# Side-chain requirements of a minibinder against a *Desulfoluna* aconitase subunit

The target was a protein from *Desulfoluna* annotated as predicted aconitase subunit 2, possibly represented here by a single domain.

Target sequence: MNIKGHTIKDGCVEGEALVLTMPFSFLGDFDLTTGRINDLHDQAGASISGKILVFPSGRGSTTGALIGFYACLFKTGPLGMIVREAEPVIAITAVMNNIPMMDRLDIDPLAVIRTGDWVRLDASNRVVAVEKKMALREAG

Its binding site combined loops, including Phe26 to Thr33 and Asn38 to Leu40, with a largely nonpolar helical surface spanning Thr62 to Phe74 and Pro88 to Met96. The binder was an 82-residue helical protein that met this site through helices 1, 3 and 4.

Starting binder sequence: SNLTPFQRRYNAQRAKNLGIFLRMLIRVAESRGESPSQLEALLARLEADDGESLQEIDDDTDVVTEDIYRRYRPEVYNRFMN

All structures and binding outcomes described here were computed, not measured. Each variant carried one change and was compared with its parent, the best design up to that point.

## Helix 1 at the target loop and Tyr70

The change L25E, in helix 1, was computed to be favorable. The binder's leucine had made no steady contact with the target, whereas glutamate lay against target Tyr70 and hydrogen-bonded to it. A carboxylate suits a tyrosine hydroxyl, which may explain the gain, although contacts also shifted elsewhere. This variant became the parent.

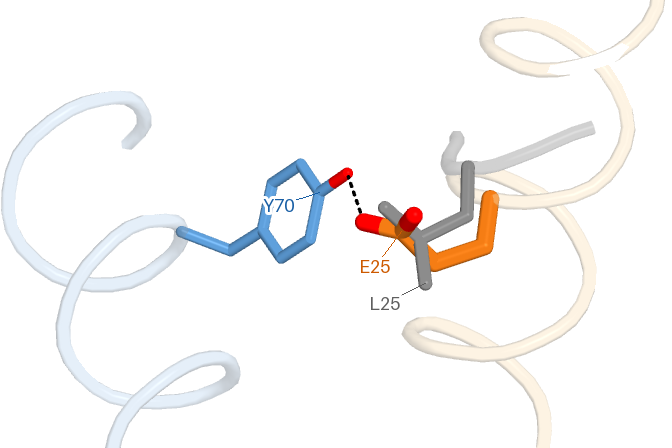
L25E beside target Tyr70, with the old side chain in gray, the new one in orange and target residues in blue. Throughout, dashed lines are the polar contacts of just the one model drawn; only those that persist from model to model count as bonds in the text.

N17V was expected to hurt binding severely. In the parent, binder Asn17 hydrogen-bonded to the backbone of target Phe26, Leu27, Phe30 and Leu32. Valine has no side-chain donor or acceptor to offer this loop, which probably explains why the binder could no longer be placed reliably.

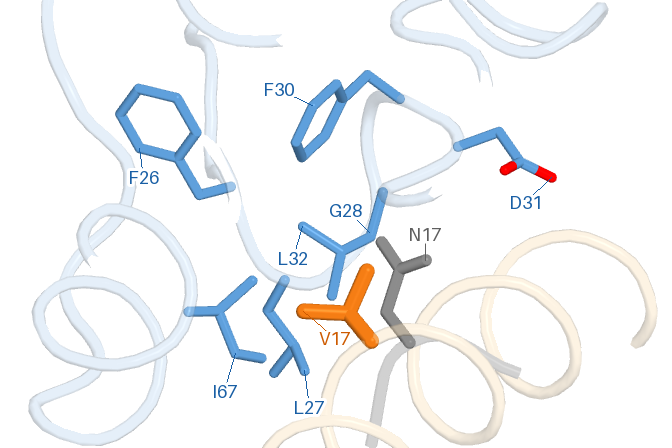
N17V laid onto the parent's pose, near target Phe26, Leu27, Phe30 and Leu32.

One helical turn along, F21D was computed to be highly unfavorable. The binder's phenyl ring had nestled among target Thr63, Leu66, Ile67 and Tyr70, and with aspartate no convincing complex emerged. A short, charged side chain would both underfill this nonpolar patch and be costly to bury.

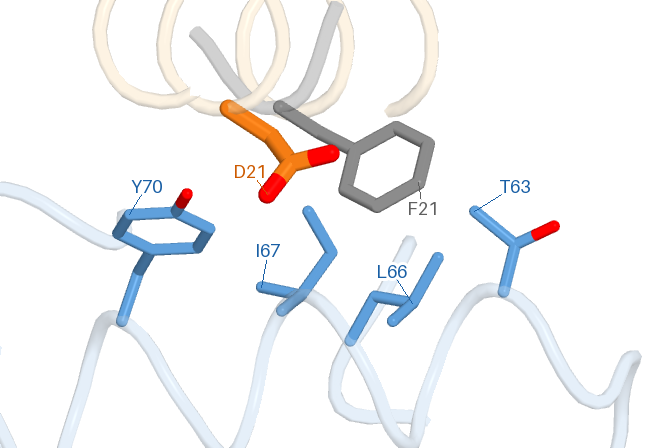
F21D among target Thr63, Leu66, Ile67 and Tyr70.

The N17I variant was also expected to hurt greatly, and its binding mode was uncertain. Isoleucine offers more nonpolar surface than valine, but this apparently could not replace asparagine's hydrogen bonds to the target loop.

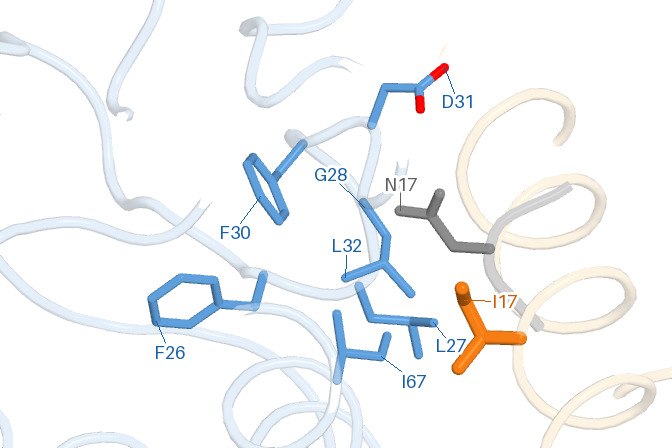
N17I with target Phe26, Leu27, Phe30 and Leu32.

## Helix 3 and the rim near target Tyr70

Y69Q, in helix 3, was computed to be roughly neutral and was not retained. Binder Tyr69 had rested on target Thr62, Leu66, Ile92 and Met96 and hydrogen-bonded to the Thr62 backbone, while glutamine only grazed Leu66. Losing so much contact without penalty suggested that tyrosine brought little net benefit here.

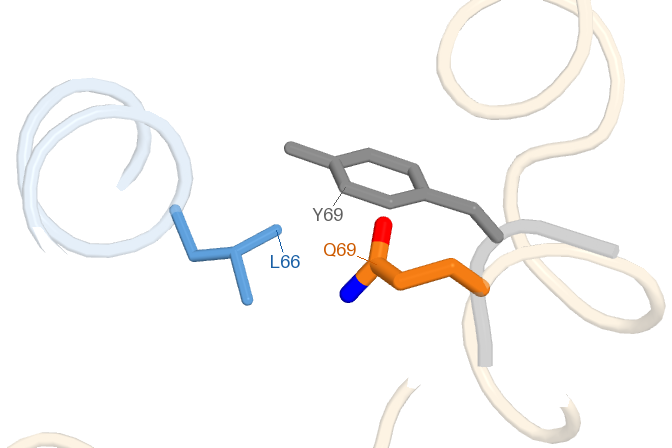
Y69Q near target Leu66, with the parent laid onto the new pose.

Earlier in the same helix, D58P was expected to hurt. Binder Asp58 had only brushed target Leu27, but with proline the binder shifted, and its Phe21, Thr61 and Asp62 lost interactions with target Thr63. Proline lacks a backbone amide hydrogen and may have distorted the helix.

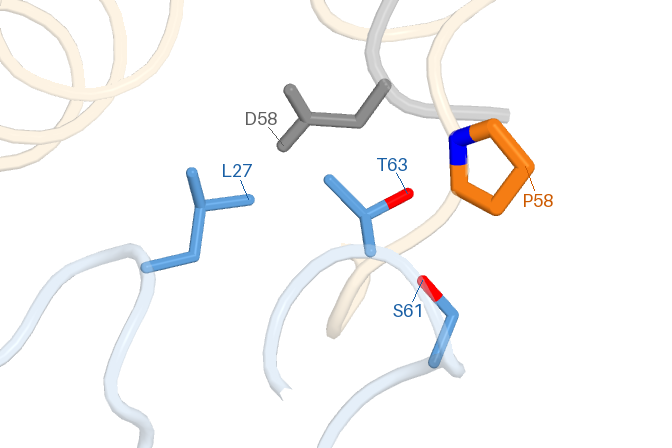
D58P with target Leu27, Ser61 and Thr63.

V28W, in helix 1, made little computed difference. The binder's valine had been at the edge of contact with target Tyr70, and tryptophan formed a hydrogen bond to it. Such a peripheral bond may merely have replaced one to water, and valine was kept.

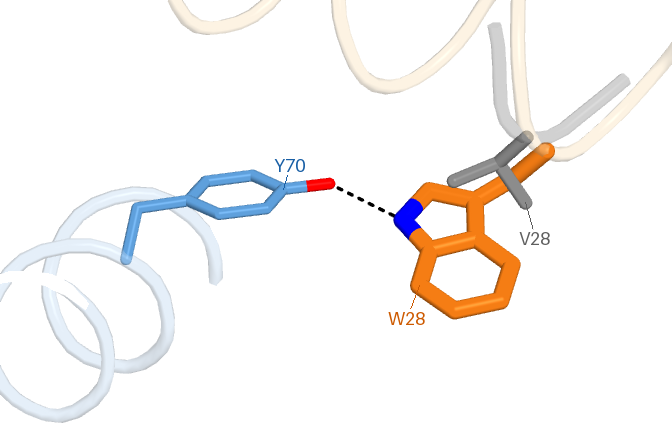
V28W beside target Tyr70.

## The loop-facing side of helix 1

N17L was computed to be strongly unfavorable, leaving no dependable model of the complex. Leucine resembles asparagine in shape and, unlike valine and isoleucine, sits comfortably in a helix. The common problem therefore seemed to be loss of the amide that bonded to the target backbone.

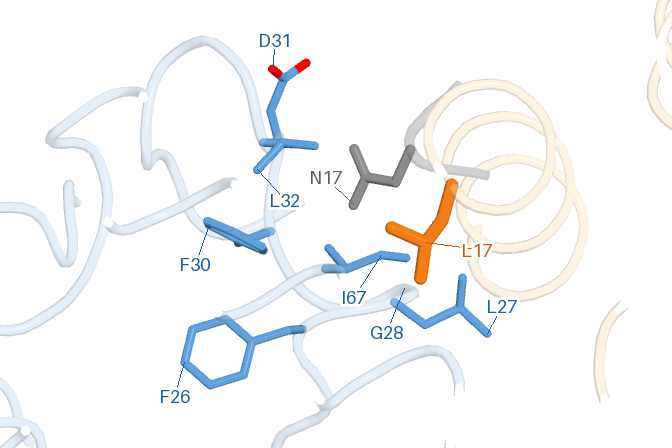
N17L superimposed on the parent's pose, with target Phe26, Leu27, Phe30 and Leu32.

N17D was expected to hurt as well, though less drastically. Aspartate hydrogen-bonded to the backbone of target Gly28 and Leu32, but the bonds to Phe26, Leu27 and Phe30 were gone. Its inability to donate to backbone carbonyls, together with its negative charge near target Asp31, probably accounted for the penalty.

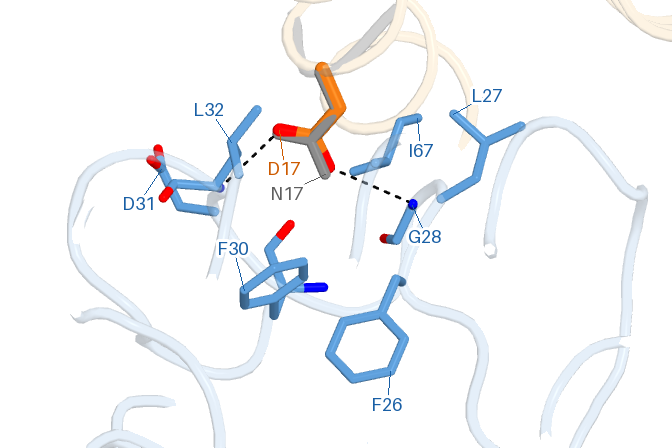
N17D against the target loop, including Gly28, Asp31 and Leu32.

For R14Y, the prediction was essentially unchanged. Binder Arg14 had lain against target Gly28, whereas tyrosine leaned on neighboring Leu27, with which binder Leu18 lost contact. These and other small rearrangements appeared to balance out, and arginine stayed.

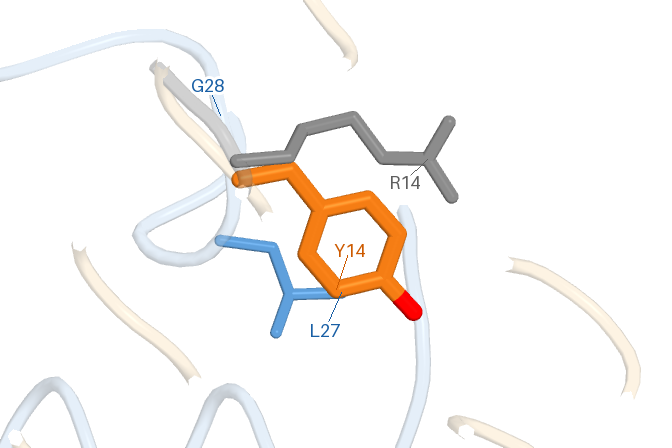
R14Y next to target Leu27 and Gly28.

The adjacent change Q13L was computed to be unfavorable. Leucine preserved the packing against target Phe30, Asp31 and Asn38 but could not reproduce glutamine's hydrogen bond to the Phe30 backbone. This again pointed to the value of polar contacts with the loop, although some interactions of binder helices 3 and 4 also disappeared.

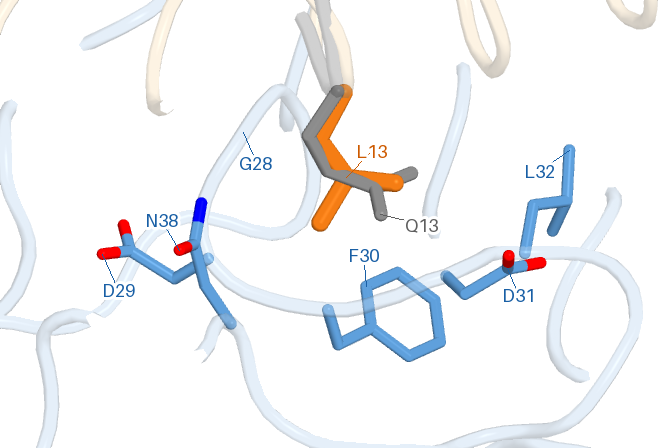
Q13L with target Phe30, Asp31 and Asn38.

## The target's helical surface

In binder helix 4, F80I was expected neither to help nor to hurt and was not carried forward. Phenylalanine had covered target Ala91, Ile92 and Val95, while isoleucine touched Thr62 and Ile92. An aromatic ring thus seemed dispensable when another nonpolar side chain took its place.

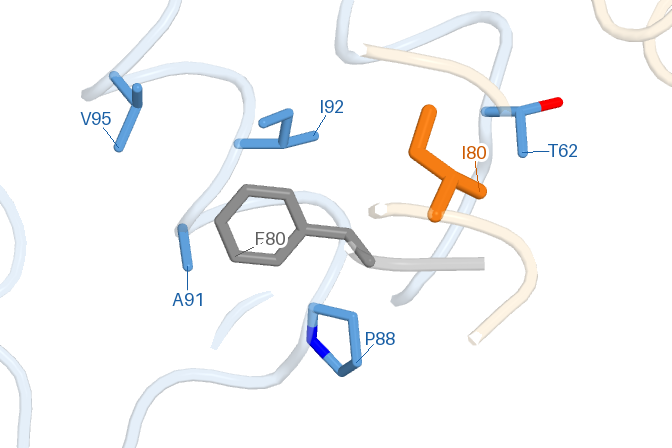
F80I among target Thr62, Ala91, Ile92 and Val95.

E25W, in helix 1, came out as unfavorable in the computation. Tryptophan lay against target Leu66 as well as Tyr70, but gave up glutamate's hydrogen bond to the latter. Since leucine had also ranked below glutamate, a polar partner for Tyr70 appeared more useful here than nonpolar bulk.

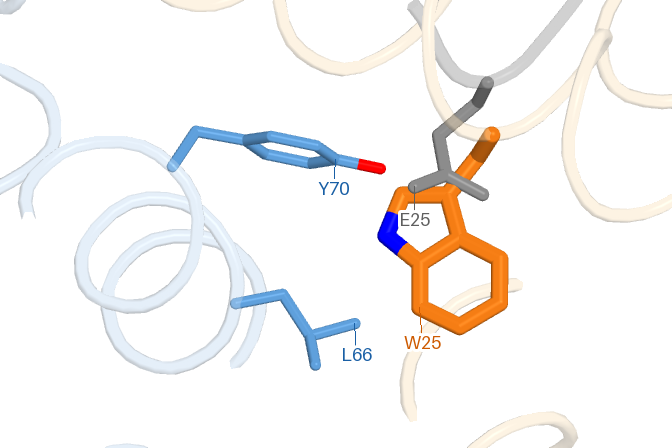
E25W beside target Leu66 and Tyr70.

In helix 3, Y69L was expected to help substantially. Leucine retained tyrosine's packing against target Thr62, Leu66, Ile92 and Met96 without the backbone hydrogen bond. It plausibly filled this mostly nonpolar patch, which glutamine had scarcely reached, while avoiding the cost of accommodating a large ring and its hydroxyl. The variant, now carrying L25E and Y69L, became the parent.

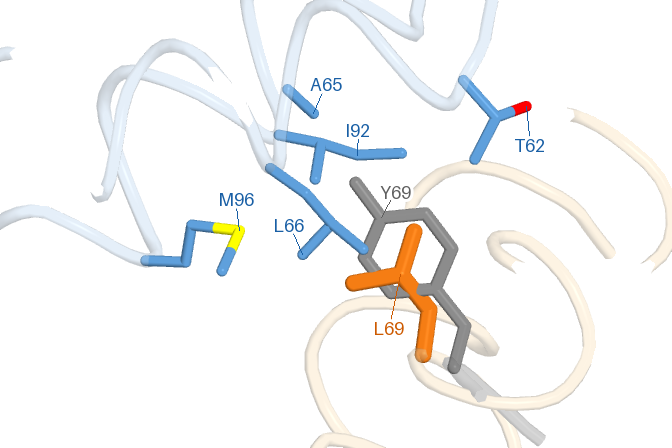
Y69L surrounded by target Thr62, Leu66, Ile92 and Met96.

## Around target Leu27 and Asp31

L18Y, in helix 1, was computed to be very unfavorable. Binder Leu18 had rested on target Leu27, whereas tyrosine contacted Thr63 instead. Binder Arg14 and Asp62 also lost their packing against target Gly28 and Ser61, respectively, suggesting that the larger ring crowded this part of the interface.

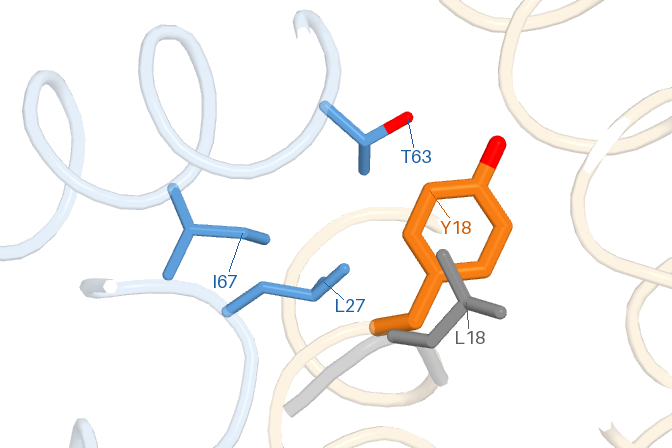
L18Y with target Leu27, Thr63 and Ile67.

No appreciable effect was expected from K16R. Lysine and arginine each formed a salt bridge with target Asp31, so either positive side chain seemed adequate. The parent kept its lysine.

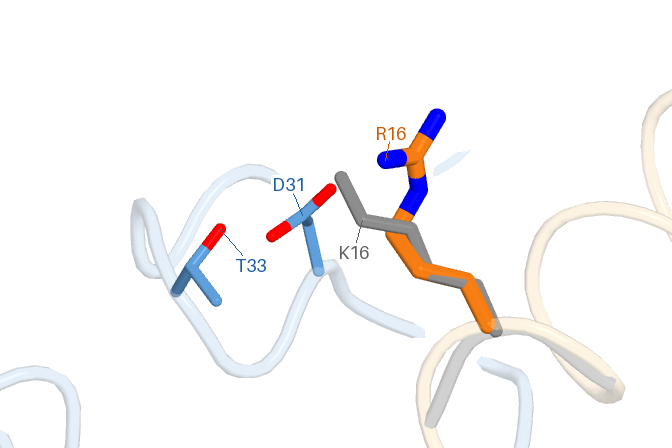
K16R near target Asp31 and Thr33.

D58A, in helix 3, was computed to be highly favorable and was adopted. Alanine only skimmed target Leu27 and Thr63, so its own contacts did not explain the size of the gain. Elsewhere, binder Gln13 and Asn17 gained packing against target Gly28 and Leu27, respectively, and binder Lys16 hydrogen-bonded to target Thr33. Alanine favors helices more than aspartate or proline does, and it may have steadied helix 3 while removing a charge beside a nonpolar target residue.

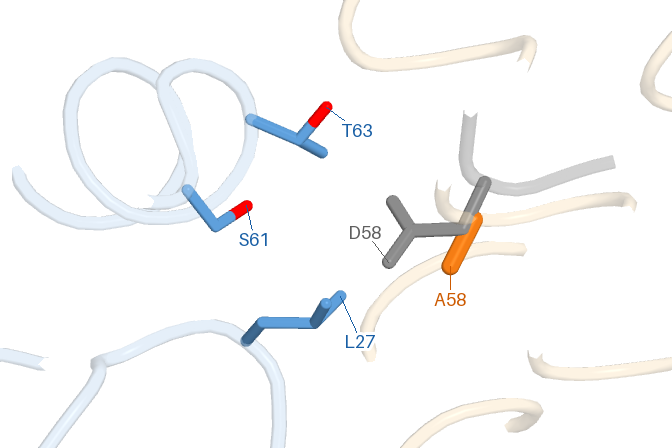
D58A alongside target Leu27, Ser61 and Thr63.

Introduced into this new parent, N17I was again expected to hurt severely, and no reliable binding mode was found. The improvements in helix 3 apparently could not compensate for losing the hydrogen bonds between binder Asn17 and the target loop.

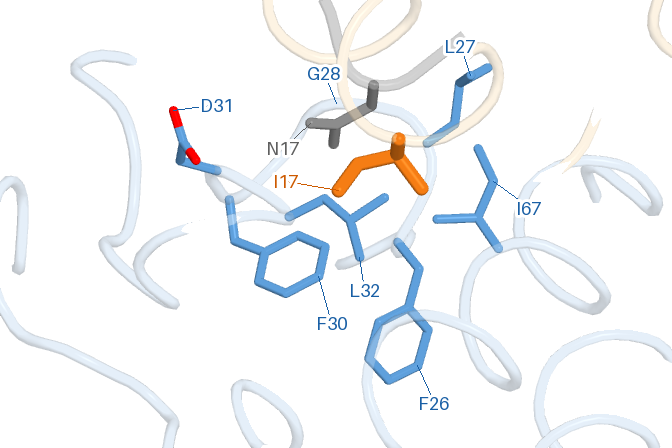
N17I laid onto its parent's pose, beside target Phe26, Leu27, Phe30 and Leu32.

## The interface as a whole

The best design combined L25E, D58A and Y69L. Its interface was modelled with confidence, and its predicted binding was far more favorable than that of the starting design.

Final binder sequence: SNLTPFQRRYNAQRAKNLGIFLRMEIRVAESRGESPSQLEALLARLEADDGESLQEIADDTDVVTEDILRRYRPEVYNRFMN

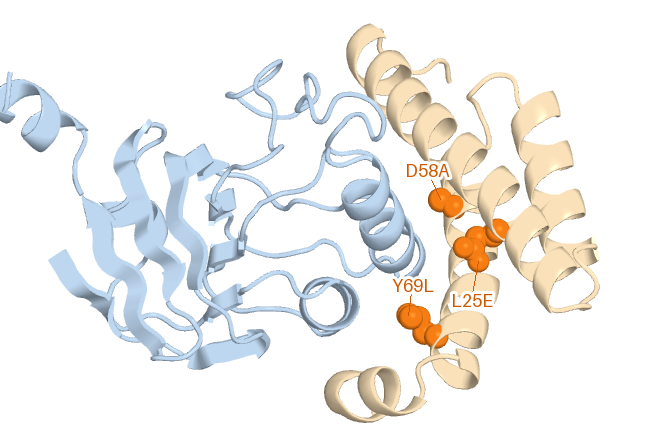
The final complex, with the target in pale blue, the binder in pale orange and the side chains changed by L25E, D58A and Y69L as orange spheres.

Against the target loop, the predictions favored amide side chains able to hydrogen-bond to its backbone, above all binder Asn17 and also Gln13. Either lysine or arginine at binder position 16 paired with target Asp31. Against the nonpolar surfaces, they favored well-fitted hydrophobic residues: binder Phe21 among target Leu66, Ile67 and Tyr70, binder Leu18 on target Leu27, and binder Leu69 between target Leu66, Ile92 and Met96. Glutamate was preferred at binder position 25, facing target Tyr70, and alanine at position 58. Binder Asp62 and Thr65 supplied hydrogen bonds around target Ser61 to Thr63 but were never varied, while binder positions 14, 28 and 80 each tolerated the one alternative tried.

The predictions argued against a nonpolar or acidic residue at binder position 17, aspartate at 21 and proline at 58. They also disfavored tyrosine in place of leucine at 18 and 69, and trading a hydrogen bond for nonpolar packing at 13 or 25.